A methionine, with a phenylalanine beside it on the same helix, marks the middle of the binding site on this post-transcriptional regulator from Pullulanibacillus. A helical minibinder of 92 residues lies across it. All structures here are computed, and each effect on binding reflects how a structure prediction model judges the interface, with nothing measured.

Target sequence: MHTMDKPIVHGEWDKRLQDLKPFIESKLQEFRLLGLTHIKEKELWAFIKEKMEKEGKKQKKQEWHLYEVVGHIMSVSVNDYMNKIRLEMFQGEDLLTMTQELL

Starting binder: DMGFLERELALAYIELRSLLKEDKKVKGKRIRRAVRSLRKALIAFIKKLKEVIEEMEEEEEEEEEEEEEMKAPLAFLESIDERLEAVLAAMS

Here is the predicted structure of the unmutated complex.
């Protein structure tokens, strides 16, 4: 039985990270070509997992096929990520905290 | 336009945040450069925001509800600019 056919329990996507890594790396290169040259792979993957977490709970989804996770990796956009960053900058205290740490 | 300036600010923010999340050792020259870039982008964004607010006041549009909410973000961003200036002064 191929492990590729086994569904992934919601939230446990890291158990198949080795199978997903080529797709994550490809998306990372796309982001870097579009100007996000300082984003780390771990940060991108965390963002993708966050989106899947919210969608899975909304749909009450408990298991994911590998192709569904790959689909989410391939569909995430720079604009999606930049929207998250805008919220962090203007609605959170991250800018204030960063300046305090540097002083 | 505002969209471009906001993107430039966000990119500078991402760069500084990424540098601060690296190893325990903070690289002073790289940090100083990133802080300068962030401040430059912030100053440009603040200038444009002030222009937009001024244009609203000149038109005498009395949509005084949430349209005036741009002034609170402006004050916040100006305080961040002051802090970045202090950071750069401390690093010189």
């Amino acid at each position: 039985m191929h492990t590729m056919d086994k569904p992934i329990v919601h939230g446990e996507w890291d158990k198949r990270l080795q199978d997903l890594k080529p797709f994550i790396e490809s998306k990372l290169q796309e982001f870097r070509l579009l100007g996000l040259t300082h984003i780390k792979e771990k940060e991108l993957w965390a963002f993708i997992k966050e989106k899947m977490e919210k969608e899975g709970k909304k749909q009450k989804k408990q298991e994911w096929h590998l192709y569904e996770v790959v689909g989410h990796i391939m569909s995430v956009s720079v604009n999606d990520y930049m929207n998250k960053i805008r919220l962090e900058m203007f609605q959170g205290e991250d800018l204030l905290t960063m300046t305090q740490e540097l002083l | 336009d505002m969209g471009f300036l906001e993107r430039e600010l966000a990119l500078a923010y991402i760069e500084l945040r990424s540098l601060l999340k690296e190893d325990k050792k903070v690289k002073g020259k790289r940090i100083r450069r990133a802080v300068r870039s962030l401040r430059k982008a912030l100053i440009a964004f603040i200038k444009k925001l002030k222009e937009v607010i001024e244009e609203m006041e000149e038109e005498e549009e009395e949509e005084e509800e949430e349209e005036e909410e741009m002034k609170a973000p402006l004050a916040f961003l100006e305080s961040i600019d002051e802090r970045l200036e202090a950071v750069l002064a401390a690093m010189s």

At the start, binder helix 1 covers the target's I85, M89 and F90, while helix 3 follows the target from F90 to L103. A change is carried forward only when it improves on the running best.

## Design 1: A10->L

What happens when A10->L puts a larger nonpolar side chain on binder helix 1?

Prediction: The modelled interface improves, and this becomes the running best. Alanine reaches only the target's M89, whereas leucine also lies against M82, I85 and R86. It probably fills space between these helical turns and buries more nonpolar surface, although binder Y13 loses its hydrogen bond to target E88.

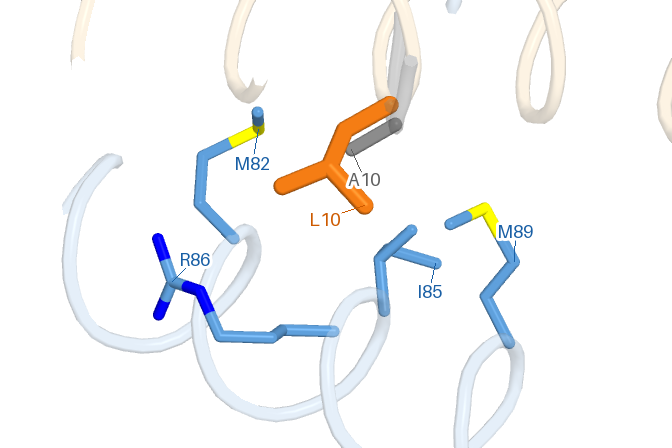
A10->L, with the old side chain in gray, the new one in orange, and target M82, I85, R86 and M89 in blue. Here and below, any dashes link polar atoms that lie close in one sampled model; the text goes by what most predictions agree on, which may be fewer bonds.

## Design 2: I80->L

Does moving a side-chain branch matter in I80->L, on binder helix 3?

Prediction: Modelled binding is about the same, so I80 stays. Both isomers rest against the target's L95, which suggests that this nonpolar contact accepts either shape.

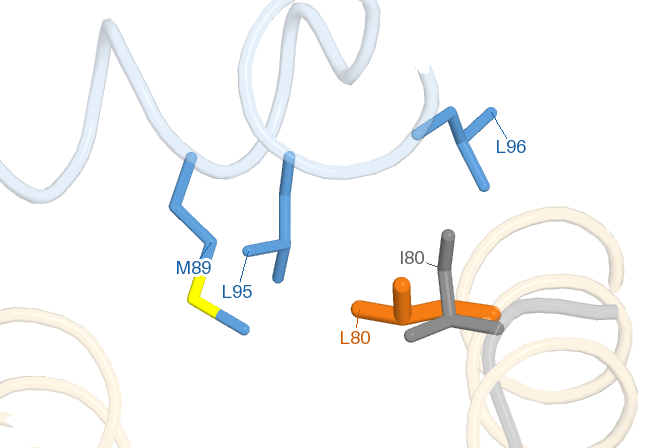
I80->L beside target M89, L95 and L96.

## Design 3: L38->M

How does the binder respond to a more flexible side chain on helix 2, through L38->M?

Prediction: The predicted effect is neutral, and L38 remains. Leucine only grazes target L95, and methionine just brushes L95 and M89. Both are nonpolar and similar in size, which may explain why they are interchangeable.

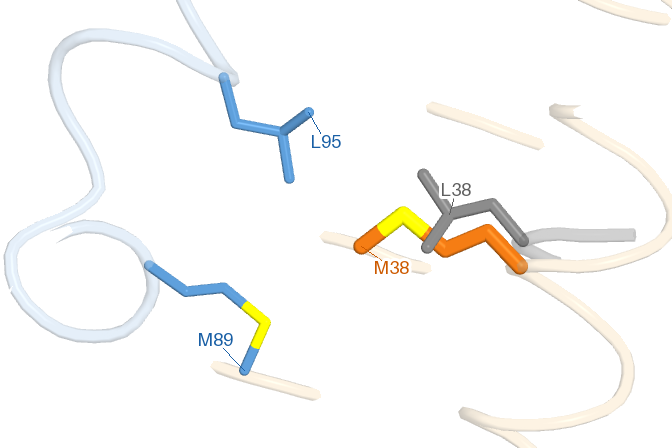
L38->M near target M89 and L95.

## Design 4: S79->Q

What follows when S79->Q lengthens a polar side chain on binder helix 3?

Prediction: This design is a better predicted binder, so Q79 joins L10 in the running best. Serine has no consistent contact with the target, while glutamine reaches its L96. The longer side chain may cover some of that leucine while leaving its amide in water. Elsewhere, binder Y13 trades a hydrogen bond with target D94 for one with E88.

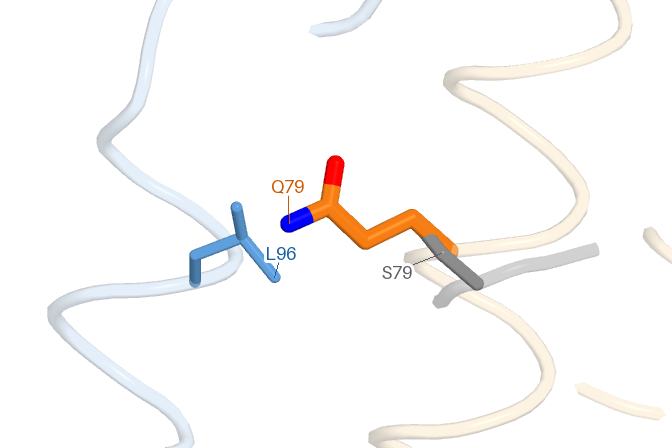
S79->Q next to target L96.

## Design 5: I14->D

What does I14->D do by replacing a hydrocarbon side chain on binder helix 1 with an acid?

Prediction: The modelled interface holds roughly level, and I14 is retained. Isoleucine sits against the target's L36 and I85. Aspartate keeps I85, gives up L36, and hydrogen bonds to target H38 and Y81. These polar partners plausibly compensate for the lost nonpolar contact.

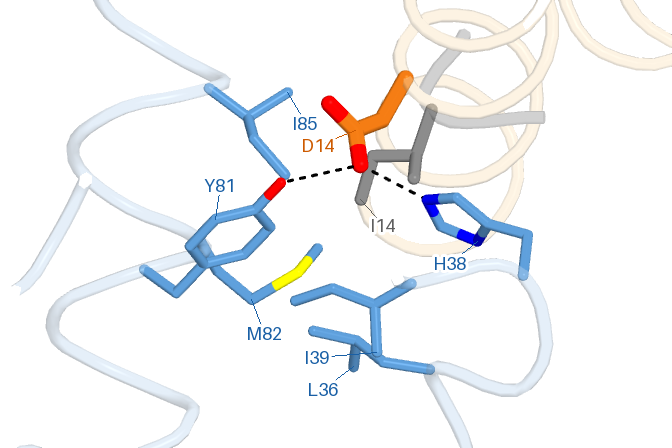
I14->D among target L36, H38, Y81 and I85.

## Design 6: L9->Q

How does an amide fare on binder helix 1 with L9->Q?

Prediction: The change is predicted to impair binding severely and is dropped. Leucine presses against target M89, but glutamine hardly meets it. A polar group is probably a poor cover for this methionine. Binder I14 also loses target L36, suggesting that the disturbance spreads along the helix.

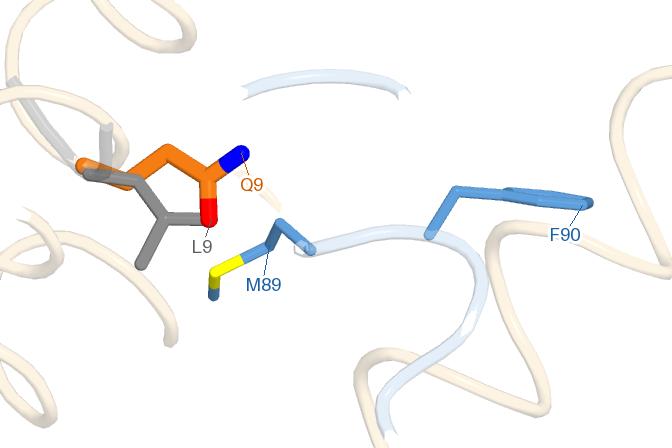
L9->Q with target M89 and F90.

## Design 7: L20->F

Does an aromatic ring near the end of binder helix 1, from L20->F, make a difference?

Prediction: There is little predicted effect, so L20 stays. Phenylalanine keeps leucine's contacts with target M98 and L102 and adds E101. Meanwhile, binder R17 loses target M98 and binder S18 loses a hydrogen bond to the backbone of target H38, so gains and losses may cancel.

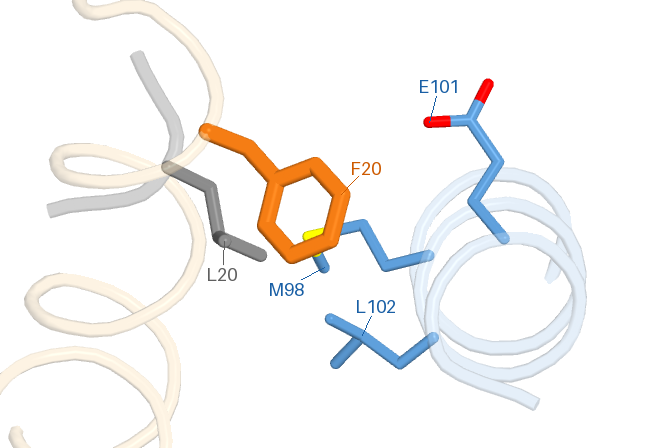
L20->F alongside target M98, E101 and L102.

## Design 8: L38->D

What happens when L38->D places a negative charge on binder helix 2?

Prediction: The result is a far poorer predicted binder, and L38 is kept. In the running best, leucine lies against target L95. With aspartate, the binder cannot be placed reliably, so its contacts are unknown. Since methionine is tolerated, the likely problem is a short, charged side chain in nonpolar surroundings, possibly unsettling the binder's own fold.

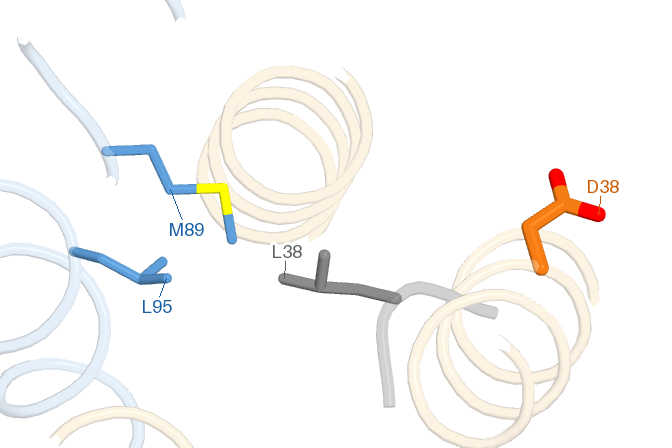
L38->D, superimposed on the earlier design's pose, near target M89 and L95.

## Design 9: V87->G

What comes of removing a side chain from binder helix 3 with V87->G?

Prediction: The modelled interface deteriorates, leaving V87 in place. Valine nestles against the target's L102 and L103, which glycine scarcely reaches. Reduced nonpolar burial and glycine's weak tendency to form helices could both contribute.

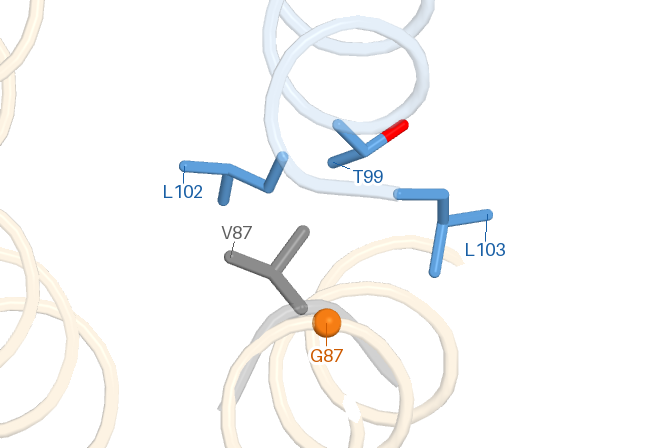
V87->G facing target T99, L102 and L103.

## Design 10: L10->F

How does L10->F, a further increase in size on binder helix 1, compare with the running best?

Prediction: The predicted effect is strongly negative, and L10 stays. Phenylalanine touches target M82, I85, R86 and M89, as leucine does, and adds F90. However, binder Y13 and R17 no longer lie against target E88. The rigid ring may be too bulky to let its neighbors settle, so touching more residues need not mean fitting better.

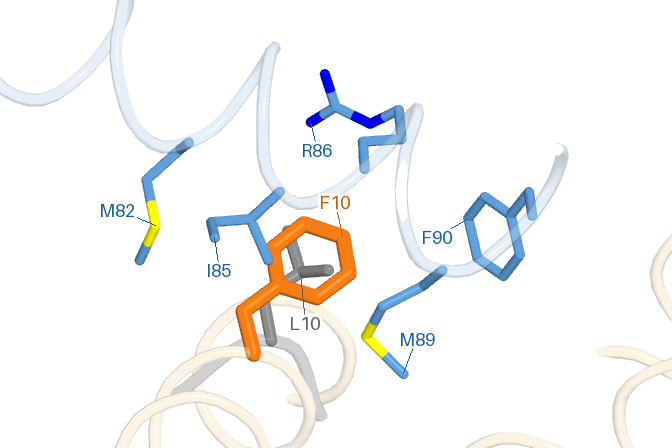
L10->F amid target M82, I85, R86, M89 and F90.

## Design 11: R17->Y

What is the effect of trading a positive charge for an aromatic ring with R17->Y, on binder helix 1?

Prediction: This is a poorer predicted binder, so R17 remains. Arginine forms a salt bridge with target E88, hydrogen bonds to Y81 and leans on M98. Tyrosine preserves only the M98 contact. Arginine's polar interactions appear to outweigh any repulsion from the target's nearby K84.

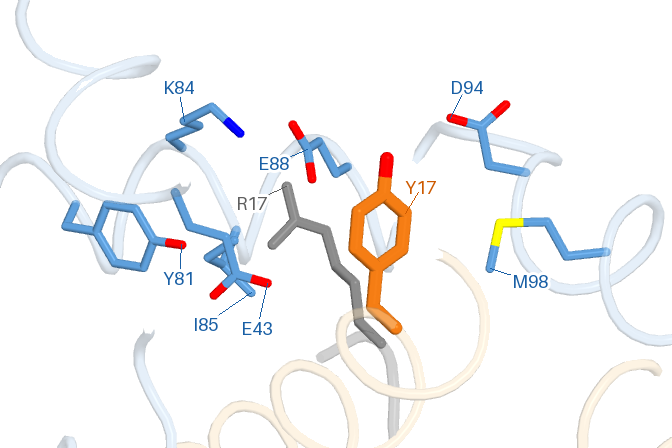
R17->Y with target Y81, K84, E88 and M98.

## Design 12: Q79->R

Does adding a positive charge to binder helix 3 through Q79->R alter the outcome?

Prediction: Expected binding is essentially unchanged, and Q79 stays. Glutamine rests on target L96, while arginine only skims it. That looser contact carries no evident cost, so contact with L96 may not fully explain glutamine's advantage over serine.

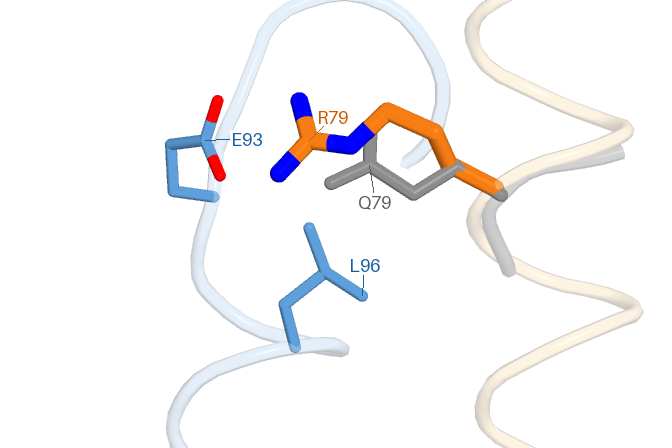
Q79->R near target E93 and L96.

## Design 13: L77->F

What happens when L77->F brings a ring to this part of binder helix 3?

Prediction: The modelled interface deteriorates sharply, and the change is discarded. Leucine meets target F90, and phenylalanine meets both F90 and M89. On helix 1, though, binder Y13 loses its hydrogen bond and packing with target E88. Extra bulk near M89 may shift how the binder sits.

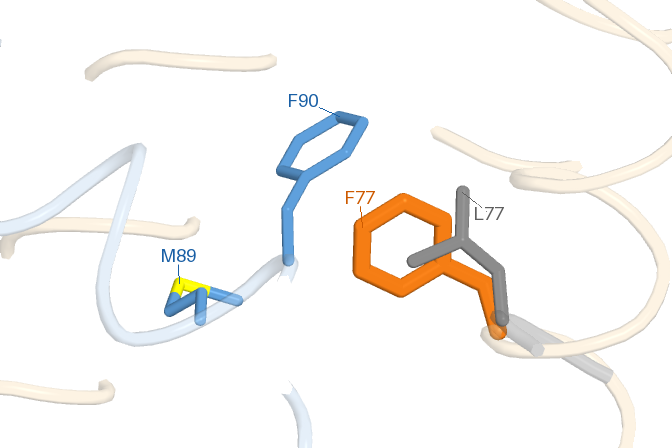
L77->F beside target M89 and F90.

## Design 14: L10->A

With Q79 now present, what does L10->A do by restoring the original residue on binder helix 1?

Prediction: The reversal is predicted to impair binding, so L10 is retained. Alanine keeps target M89 but falls short of M82, I85 and R86. This agrees with design 1 and supports the idea that leucine fills space that alanine leaves empty.

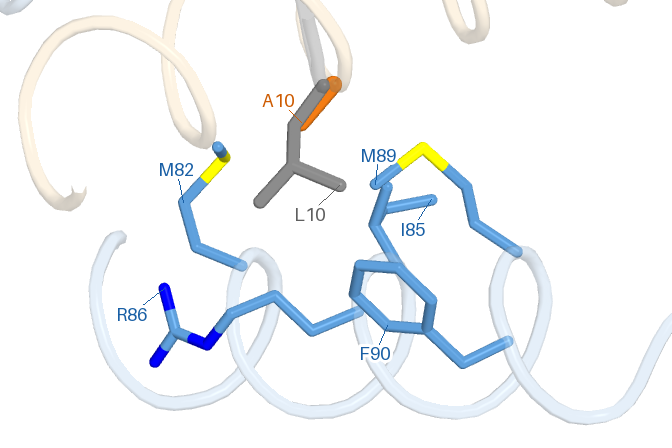
L10->A opposite target M82, I85, R86 and M89.

## Design 15: F76->N

How does F76->N, exchanging an aromatic ring for a small amide on binder helix 3, turn out?

Prediction: The predicted effect is positive, and N76 enters the running best alongside L10 and Q79. Phenylalanine lies against target F90, whereas asparagine hydrogen bonds to that residue's backbone. F90 is near the end of a target helix, where backbone groups often lack partners, so an amide may suit the spot. Binder I80 also gains target M89 while losing L96.

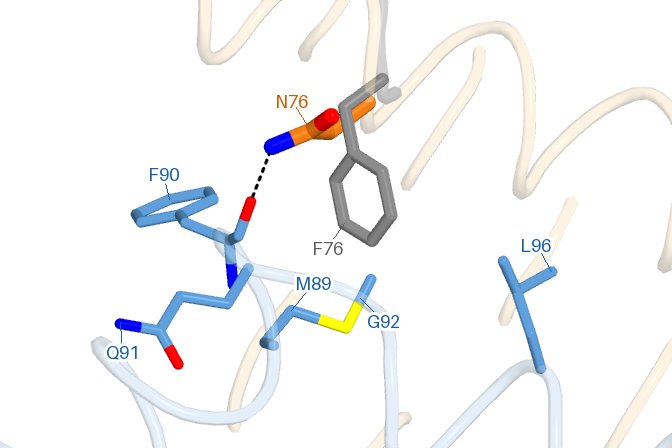
F76->N near target M89, F90, Q91 and G92.

## Design 16: K21->R

Does the kind of positive side chain matter in K21->R, at the end of binder helix 1?

Prediction: The design is a comparable predicted binder, so K21 stays. Lysine lies along target M98. Arginine makes only glancing contact with target K42, E43, E88 and M98, and forms no salt bridge with either acid.

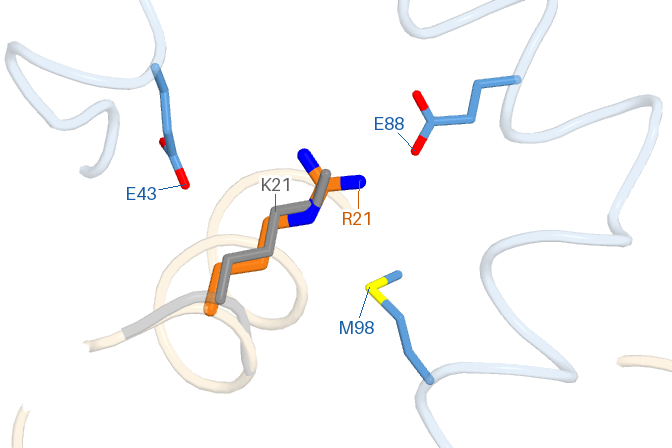
K21->R with target E43, E88 and M98.

## Design 17: L10->H

What follows when L10->H introduces a polar ring on binder helix 1?

Prediction: Histidine gives a much poorer predicted binder and is not adopted. It keeps leucine's contacts with target M82, I85 and R86 but loses M89, and binder E6 comes away from target F90. As with phenylalanine, a flat ring seems to fit badly, and burying polar nitrogens may add to the cost.

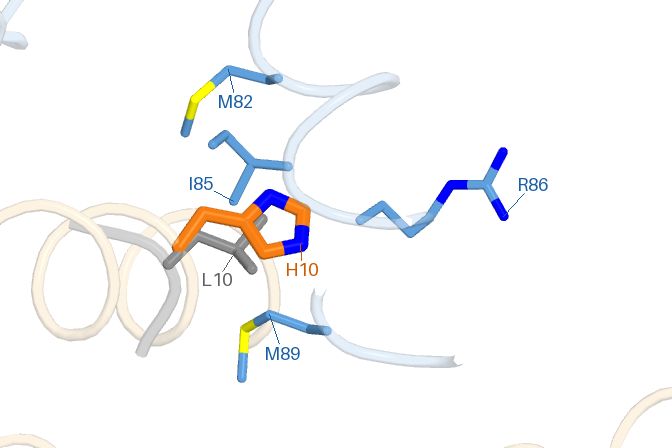
L10->H among target M82, I85, R86 and M89.

## Design 18: I14->L

What does swapping isomers with I14->L do on binder helix 1?

Prediction: The predicted effect is negative, and I14 remains. Isoleucine now touches target L36, Y81 and I85, while leucine keeps I85 but exchanges the others for M82. The tolerated aspartate reaches Y81 and the target loop bearing L36 and H38, so engaging that side of the site may matter more than being nonpolar.

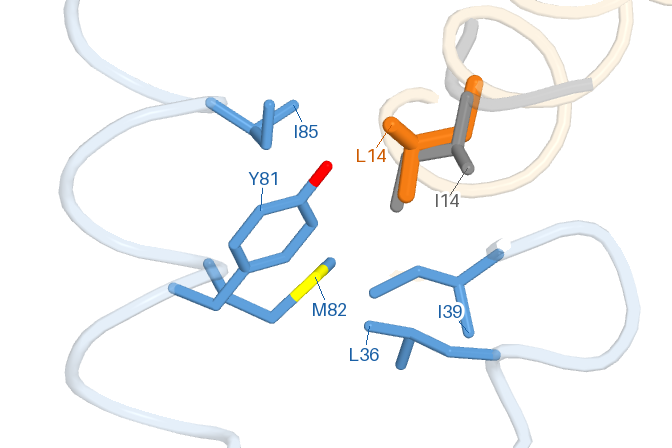
I14->L beside target L36, Y81, M82 and I85.

## The overall best

Design 15, carrying A10->L/S79->Q/F76->N, is the overall best. It is a far better predicted binder than the start, and its interface is modelled with confidence.

Final binder: DMGFLERELLLAYIELRSLLKEDKKVKGKRIRRAVRSLRKALIAFIKKLKEVIEEMEEEEEEEEEEEEEMKAPLANLEQIDERLEAVLAAMS

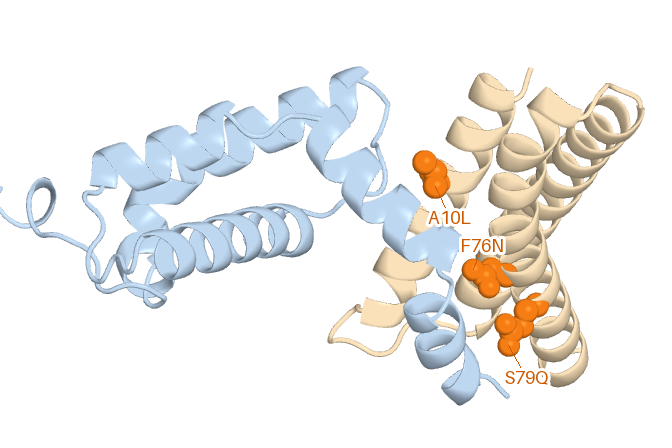
The final complex, with the target in pale blue, the binder in pale orange, and the side chains of A10->L/S79->Q/F76->N as orange spheres.

## What this target wants

The predictions favor aliphatic side chains around the target helix bearing M82, I85, M89 and F90, supplied by leucines at binder positions 9, 10 and 77. At position 10, alanine appears too small, and phenylalanine and histidine fare far worse than leucine. Valine at binder position 87 extends the nonpolar contact to target L102, and binder position 38 accepts leucine or methionine.

Around this core, the predictions favor polar residues with suitable partners: binder R17 with target E88 and Y81, and binder N76 with the backbone of target F90. Binder position 79 does better with a long polar side chain than with serine, and position 14 takes isoleucine or aspartate. Positions 20, 21 and 80 tolerate the similar residues tried.

For predicted binding, the binder changes to avoid are rings at 10 or 77, glutamine at 9, aspartate at 38, leucine at 14, glycine at 87, and giving up the salt bridge at 17.